The target is thioredoxin from Bacteroidota, possibly a single domain of it: MGAVPESEKIVTLTDKNYQNQIKKGVVMVDFWAEWCMPCKVMGPVLNDLAEDDNFKPTVAKLNVDHFQSVSQKFGIRGIPTIILFKDGKEVDRIVGVKPKDFLIKAANKHV

The starting binder is a nanobody, numbered sequentially along its chain: QVQLVESGGGLVQAGGSLRLSCAASGFTIRGAYMAWYRQAPGKEREWVAAIYGPGGTTRYADSVKGRFTISRDNAKNTVYLQMNSLKPEDTAVYYCNVRPIPSSYLGPAYWGQGTQVTVSA

In silico complex, binder last:
């Protein structure tokens, strides 16, 4: 049985679109890679958040190996790492696996 | 130390094929994340393909799916990129990239010096 598909509401970031995507509002960005087993634990959590109409932030993901220049720019040293952006500025950084409620509380500080 | 040497680039007409090689030294490729990137003049470097894990899982950028194949030979410590049905937009310097021991902590990534691929119309 294959993994549950990623929500279509999750924005896939690239080196070309990330600046525009984080520029306005609150954006929760998950930094991840295919070989990262703890990152797979975060997938369902992010799907739930993206599908939750009460969760205001945009949920996005950036693959650190496909876009190493972006991960270097934000100083990503371990994954999974979630960065919360508000209007293009980093306002919070969460390292490691966290449950949905934790991420909601962190995001609510900035919405 | 860690060294990556790309070879196999050249001039080829559209529709043609090339095979790039990336010979690695200073680490064993079997457990590493190995990738090909390319950079066209005036453009940012872009990810093309990767191979990782003990089973040799492969991934490709959409622009090259079905045309390019990444593979590795663990005995020769070498990664290959077979490029078929080449197009002028594939013209770039191709770079080999490695993370020797991928983990939750992002170790350093190493780059080769690149090999030029030029695809003429």
């Amino acid at each position: 049985m294959g993994a549950v598909p990623e929500s279509e509401k999750i924005v896939t970031l690239t080196d070309k679109n990330y600046q525009n995507q984080i520029k306005k509002g609150v954006v929760m960005v998950d930094f991840w890679a295919e070989w990262c087993m703890p990152c797979k634990v975060m997938g369902p959590v992010l799907n739930d958040l993206a599908e939750d109409d009460n969760f205001k932030p945009t949920v996005a993901k950036l693959n650190v190996d496909h876009f190493q220049s972006v991960s270097q720019k934000f100083g990503i040293r371990g994954i999974p790492t979630i960065i919360l952006f508000k209007d293009g500025k980093e306002v919070d950084r969460i390292v490691g696996v966290k449950p949905k409620d934790f991420l909601i509380k962190a995001a609510n500080k900035h919405v | 130390q860690v060294q990556l040497v790309e070879s196999g680039g050249g001039l080829v007409q559209a529709g043609g094929s090339l095979r790039l090689s990336c010979a690695a030294s200073g680490f064993t490729i079997r457990g590493a994340y190995m990738a090909w990137y390319r950079q066209a003049p005036g453009k940012e470097r872009e990810w093309v393909a990767a191979i990782y894990g003990p089973g040799g899982t492969t991934r490709y950028a959409d622009s090259v799916k079905g045309r390019f194949t990444i593979s590795r030979d663990n005995a020769k410590n070498t990664v290959y990129l077979q490029m078929n049905s080449l197009k002028p937009e594939d013209t770039a310097v191709y770079y080999c990239n490695v993370r020797p021991i991928p983990s939750s902590y992002l170790g350093p990534a190493y780059w080769g010096q690149g090999t030029q691929v030029t695809v003429s119309a």

All structures and binding effects described here are predicted by computer, and none is an experimental measurement.

What happens when the binder's CDR3 loop takes Ser103Arg and Leu106Asp? Ser103 only grazes target Trp35, while Leu106 packs against Trp35, Ile76, Arg77 and Ile79 and makes a backbone hydrogen bond with Arg77. The calculation disfavors the design, so the starting nanobody remains the parent. No reliable binding pose emerges. A charged aspartate probably suits this largely hydrophobic patch poorly, though Arg103 may share the blame.

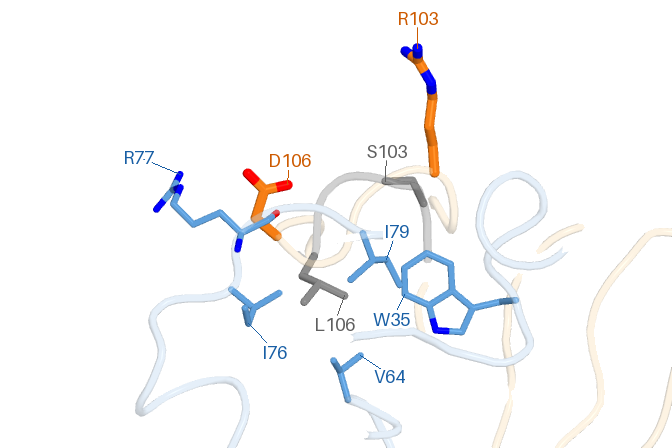
Leu106Asp and Ser103Arg near target Trp35, Val64, Ile76, Arg77 and Ile79, with old side chains gray, new ones orange and target residues blue. Here and below, any dashes link polar atoms that lie close in one sampled model; only those that persist from model to model count as bonds in the text.

How does Ala109Thr fare, at a CDR3 position with no consistent target contact? It is favored by the calculation and becomes the parent. Thr109 packs against target Gln68 and hydrogen-bonds to it, which likely explains the gain: threonine offers the glutamine's amide a hydroxyl that alanine lacks.

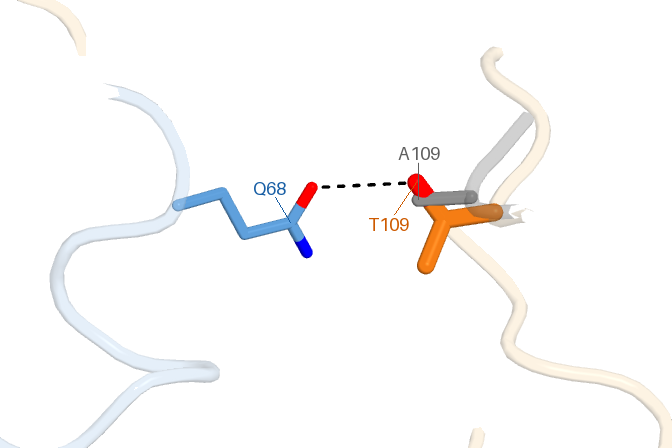
Ala109Thr beside target Gln68.

What follows from Pro102Arg, which replaces a CDR3 proline resting on target Trp35? The calculation disfavors it, and the parent stays. Arg102 finds no stable partner. Binder Tyr52 gains a hydrogen bond to target Glu34, but that apparently does not repay the lost packing on the tryptophan.

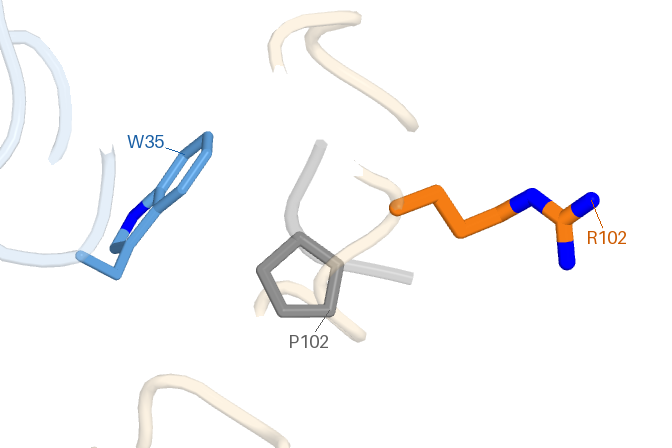
Pro102Arg beside target Trp35.

How do Arg59Ser in CDR2 and Arg99Lys in CDR3 fare together? Arg59 packs and forms a salt bridge with target Glu34; Arg99 bridges to Asp65 and lies against Trp35. The pair is strongly disfavored by the calculation and is dropped. The complex cannot be modelled with confidence. Serine gives up a charge, and lysine lacks arginine's flat guanidinium group, so either change could weaken the hold on these acidic residues.

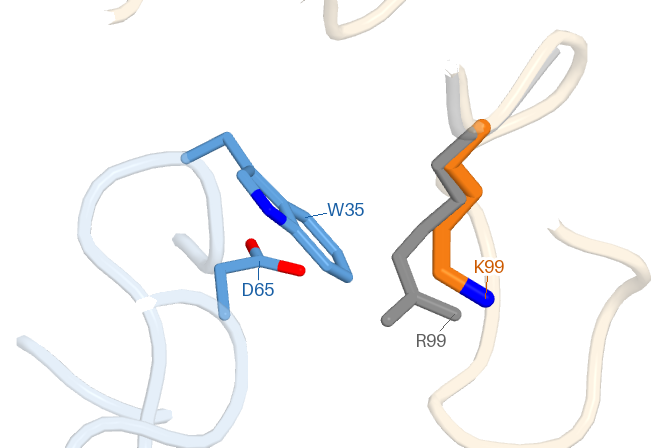
Arg99Lys laid onto the parent's pose, with target Trp35 and Asp65.

What does Thr109Glu do, where the parent's threonine packs and hydrogen-bonds with target Gln68? The calculation disfavors it by a wide margin, so threonine is kept. Glu109 only brushes Gln68, and binder Asn97 also loses its hydrogen bond to that residue. Binder Tyr33 gains a hydrogen bond to target Asp65 and binder Tyr37 gains packing on Gln68, evidently without compensating. A long, charged side chain seems to fit here less well than a short, neutral one.

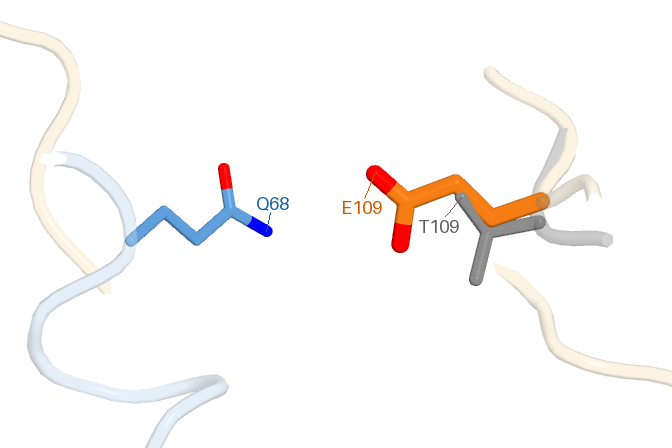
Thr109Glu beside target Gln68, with the old binder laid onto the new pose.

What comes of Ser104Phe with Leu106Tyr in CDR3? Ser104 makes a backbone hydrogen bond with target Ile79. Leu106 makes one with Arg77 and packs among Trp35, Val64, Ile76, Arg77 and Ile79. This design is disfavored by the calculation and set aside. Phe104 packs on Ile79, but Tyr106 merely skims Ile76, Arg77 and Gly78. Both backbone bonds disappear, as does the hydrogen bond from binder Thr109 to Gln68. One or both rings may keep the loop from lying close to the target.

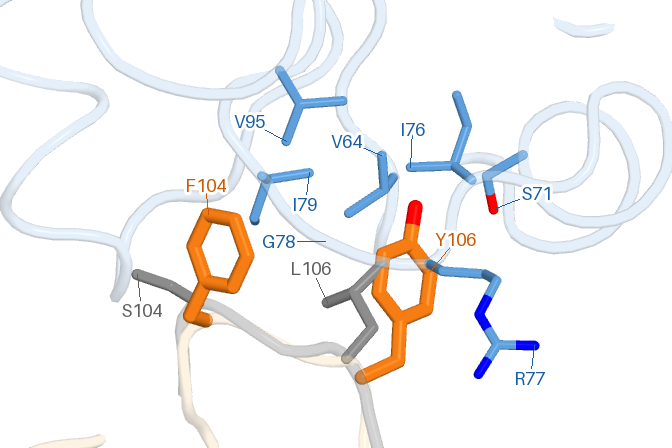
Leu106Tyr and Ser104Phe near target residues including Val64, Ile76, Arg77, Gly78 and Ile79.

What is the effect of Tyr33Phe, at a CDR1 residue that packs against target Trp35 and Asp65? The calculation strongly disfavors it, and tyrosine stays. No dependable pose is found, although only a hydroxyl is removed. The parent's packing contacts do not explain this, but Tyr33 hydrogen-bonds to Asp65 in the Thr109Glu design, suggesting that the hydroxyl matters beside that acid.

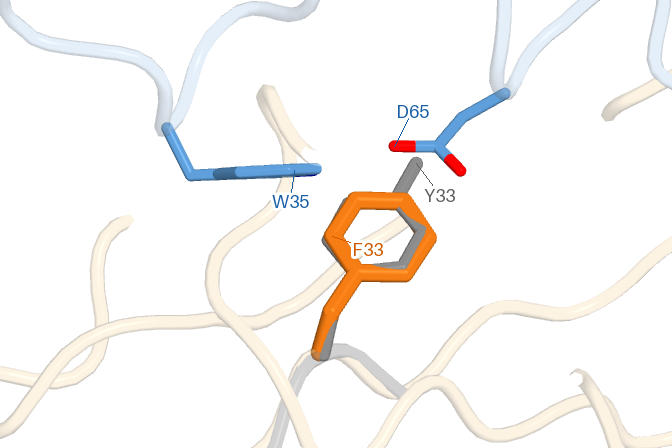
Tyr33Phe laid onto the parent's pose, with target Trp35 and Asp65.

How does the calculation treat Ser103Gly with Leu106Ile? Ser103 lightly touches target Trp35, and Leu106 fills the patch from Trp35 and Val64 to Ile79. The design is heavily disfavored, leaving the parent in place. Gly103 still grazes Trp35. Ile106 keeps the backbone bond with Arg77 and most of the packing, adding Gly78 but losing Trp35. Isoleucine branches closer to the backbone, which may cost it that contact, though the two changes are not separated.

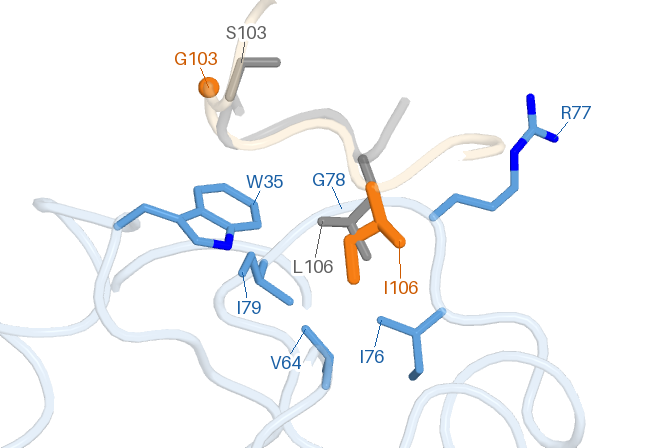
Leu106Ile and Ser103Gly near target Trp35, Val64, Ile76, Arg77, Gly78 and Ile79.

What happens with Tyr52Arg and Ser104Arg? Tyr52, in CDR2, packs on target Glu34 and Trp35, while Ser104 pairs its backbone with that of Ile79. Strongly disfavored by the calculation, the design is discarded. It has no trustworthy pose. Losing a ring beside Trp35 could be responsible, as could placing a long, charged side chain near Ile79.

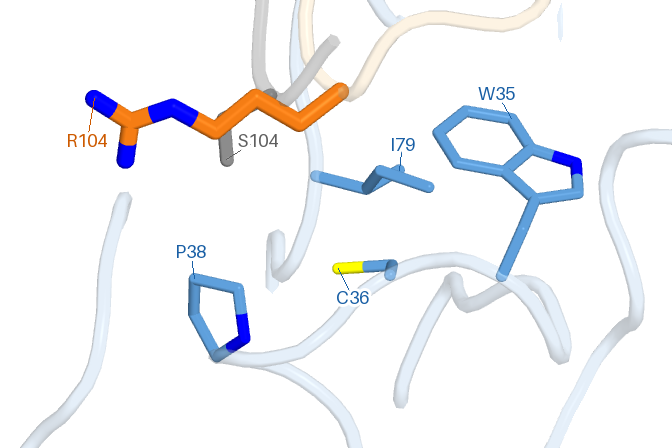
Ser104Arg near target Trp35, Cys36, Pro38 and Ile79.

What results from Tyr52Trp with Pro100Phe? Tyr52 lies against target Glu34 and Trp35, and Pro100, in CDR3, has no lasting contact. The calculation favors the pair, and both changes enter the parent. Trp52 keeps the same partners, while Phe100 stays clear of the target. Within the binder's CDR3, Ile101 takes over from Pro102 in packing on Trp35. The broader ring at 52 may help, or replacing the proline may let the loop settle differently.

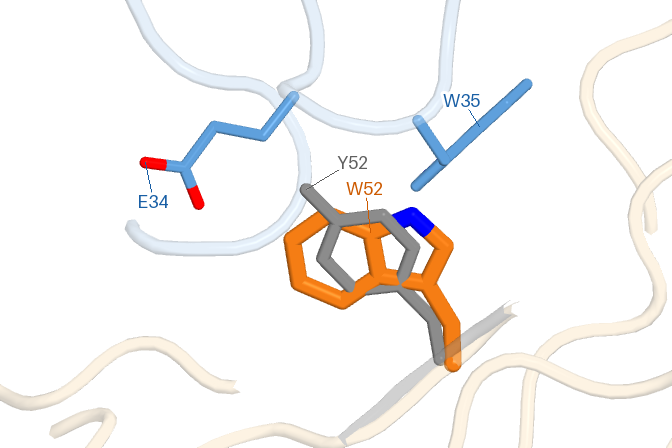
Tyr52Trp beside target Glu34 and Trp35.

How do Arg99Lys and Leu106Phe fare? Arg99 packs on target Trp35 and forms a salt bridge with Asp65; Leu106 packs on Trp35, Val64, Ile76 and Arg77 and bonds to the backbone of Arg77. The calculation disfavors them sharply, and neither is kept. No convincing pose is predicted. The result echoes the earlier designs with lysine at 99 or a ring at 106, but does not isolate either change.

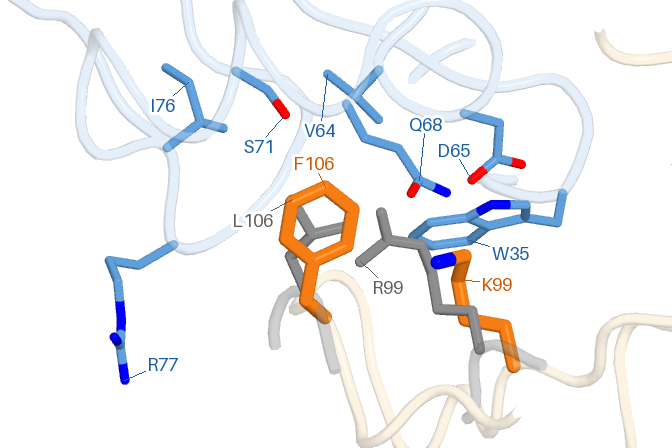
Leu106Phe and Arg99Lys near target residues including Trp35, Val64, Asp65, Ile76 and Arg77.

What do Asn97Ser and Ser103Gly do in CDR3? Asn97 hydrogen-bonds to target Gln68, and Ser103 now has no regular contact. The design is favored by the calculation and becomes the parent. Ser97 loses steady contact with the target and Gly103 just brushes Trp35, so the contacts do not explain the gain. Glycine's presence here does suggest that isoleucine was the main problem in the earlier Ser103Gly and Leu106Ile design.

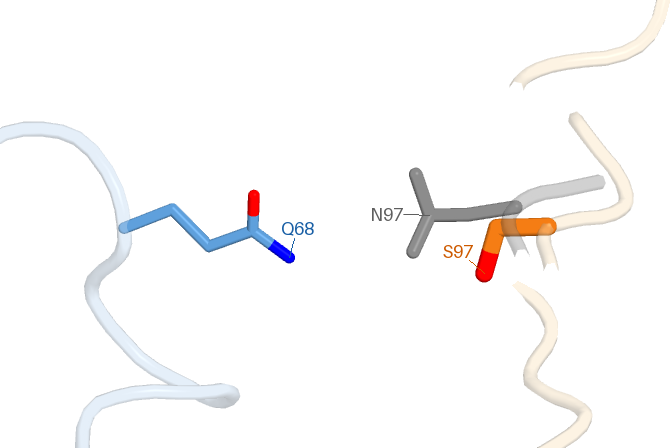
Asn97Ser beside target Gln68.

What follows from Tyr105Pro, at a CDR3 residue only lightly touching target Trp35, Arg77 and Gly78? It is disfavored by the calculation, so tyrosine remains. Pro105 still grazes Arg77 and Gly78, but binder Ser104 loses its backbone bond with target Ile79, and binder Arg59 its salt bridge with target Glu34. Proline restricts the backbone and probably distorts the neighboring stretch of loop.

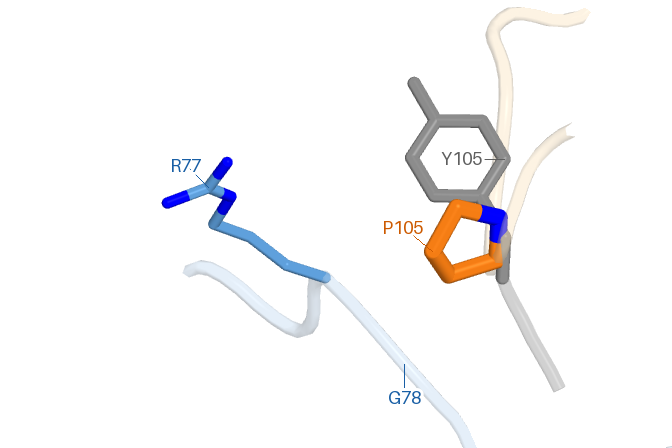
Tyr105Pro beside target Arg77 and Gly78.

What does Leu106Asn do, where leucine packs against target Trp35, Val64, Ile76, Arg77 and Ile79 and bonds to the backbone of Arg77? The calculation strongly disfavors it, and the parent stands. The binder can no longer be placed reliably. Asparagine is close to leucine in size but polar, so this single change suggests that the patch needs hydrophobic packing.

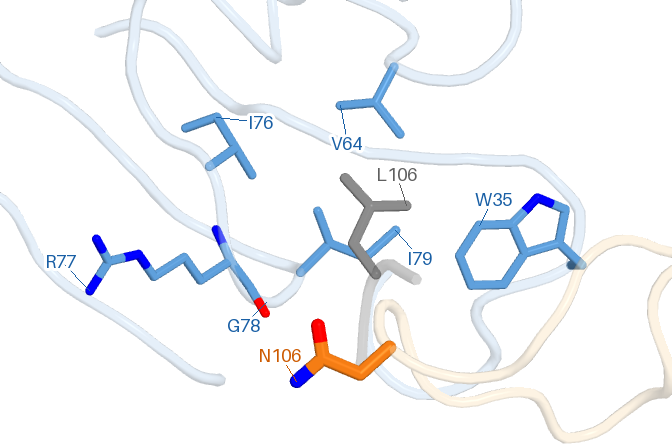
Leu106Asn near target Trp35, Val64, Ile76, Arg77, Gly78 and Ile79.

How does Pro102Arg fare in the current parent, where Pro102 makes no consistent target contact? Here the calculation favors it, and it is carried forward. Arg102 has no stable partner either, so the contacts leave the gain unexplained. The earlier penalty may have vanished because binder Ile101 now covers target Trp35, and removing the proline no longer sacrifices packing.

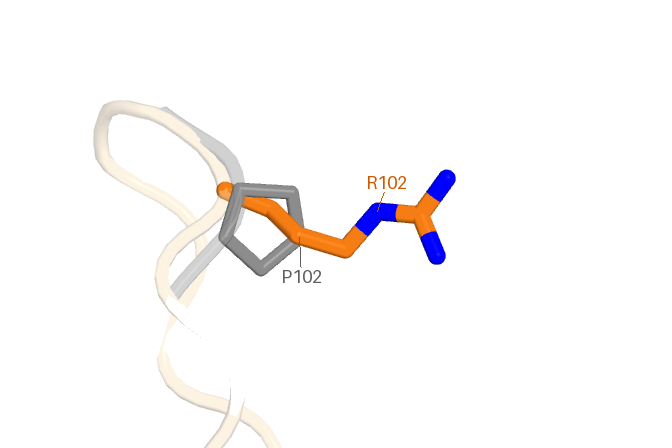
Pro102Arg, with no target residue close enough to be drawn.

What is the effect of Ser104Ala, where serine hydrogen-bonds to the backbone of target Ile79 through both its own backbone and its hydroxyl? The calculation is essentially indifferent, and the parent keeps serine. Ala104 retains the bond between the backbones, suggesting that the hydroxyl adds little.

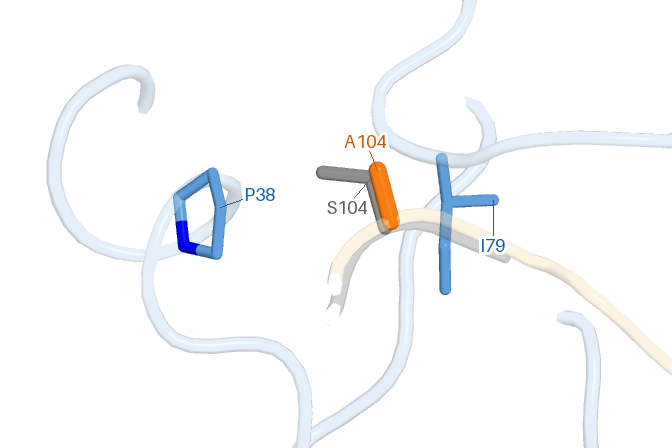
Ser104Ala beside target Pro38 and Ile79.

The best design overall carries Tyr52Trp, Asn97Ser, Pro100Phe, Pro102Arg, Ser103Gly and Ala109Thr. The calculation strongly favors it over the starting nanobody and predicts its interface with confidence.

Its sequence is: QVQLVESGGGLVQAGGSLRLSCAASGFTIRGAYMAWYRQAPGKEREWVAAIWGPGGTTRYADSVKGRFTISRDNAKNTVYLQMNSLKPEDTAVYYCSVRFIRGSYLGPTYWGQGTQVTVSA

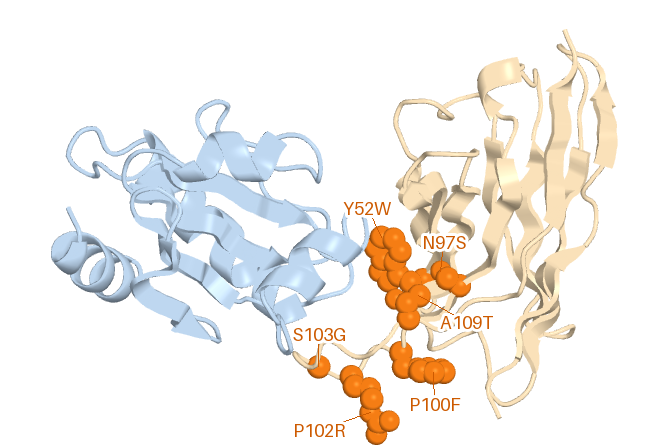
The whole final complex, with the target pale blue, the binder pale orange and side chains that differ from the start as orange spheres.

The predictions favor a binder that surrounds target Trp35, using tyrosine at 33, an aromatic ring at 52, and Arg99, Ile101 and Leu106. Leucine at 106 also covers the target's Val64, Ile76, Arg77 and Ile79, and every design replacing it is disfavored. A small residue at 104, serine or alanine, preserves backbone pairing with Ile79.

On the polar side, the predictions favor binder arginines at 59 and 99, opposite target Glu34 and Asp65, though neither is tested alone, and a short hydroxyl-bearing threonine at 109 for Gln68. In the binder's framework, Tyr37 hydrogen-bonds to Gln68 and the Asp65 backbone, and Trp47 packs on His66; both remain unvaried.

The calculation argues against polar residues at 106, phenylalanine at 33, proline at 105 and glutamate at 109. Less certainly, because they come in paired changes, it discourages rings or isoleucine at 106, bulky residues at 104 and lysine at 99. Arginine at 102 is favored only in the later parent, where another residue already supplies the packing on Trp35.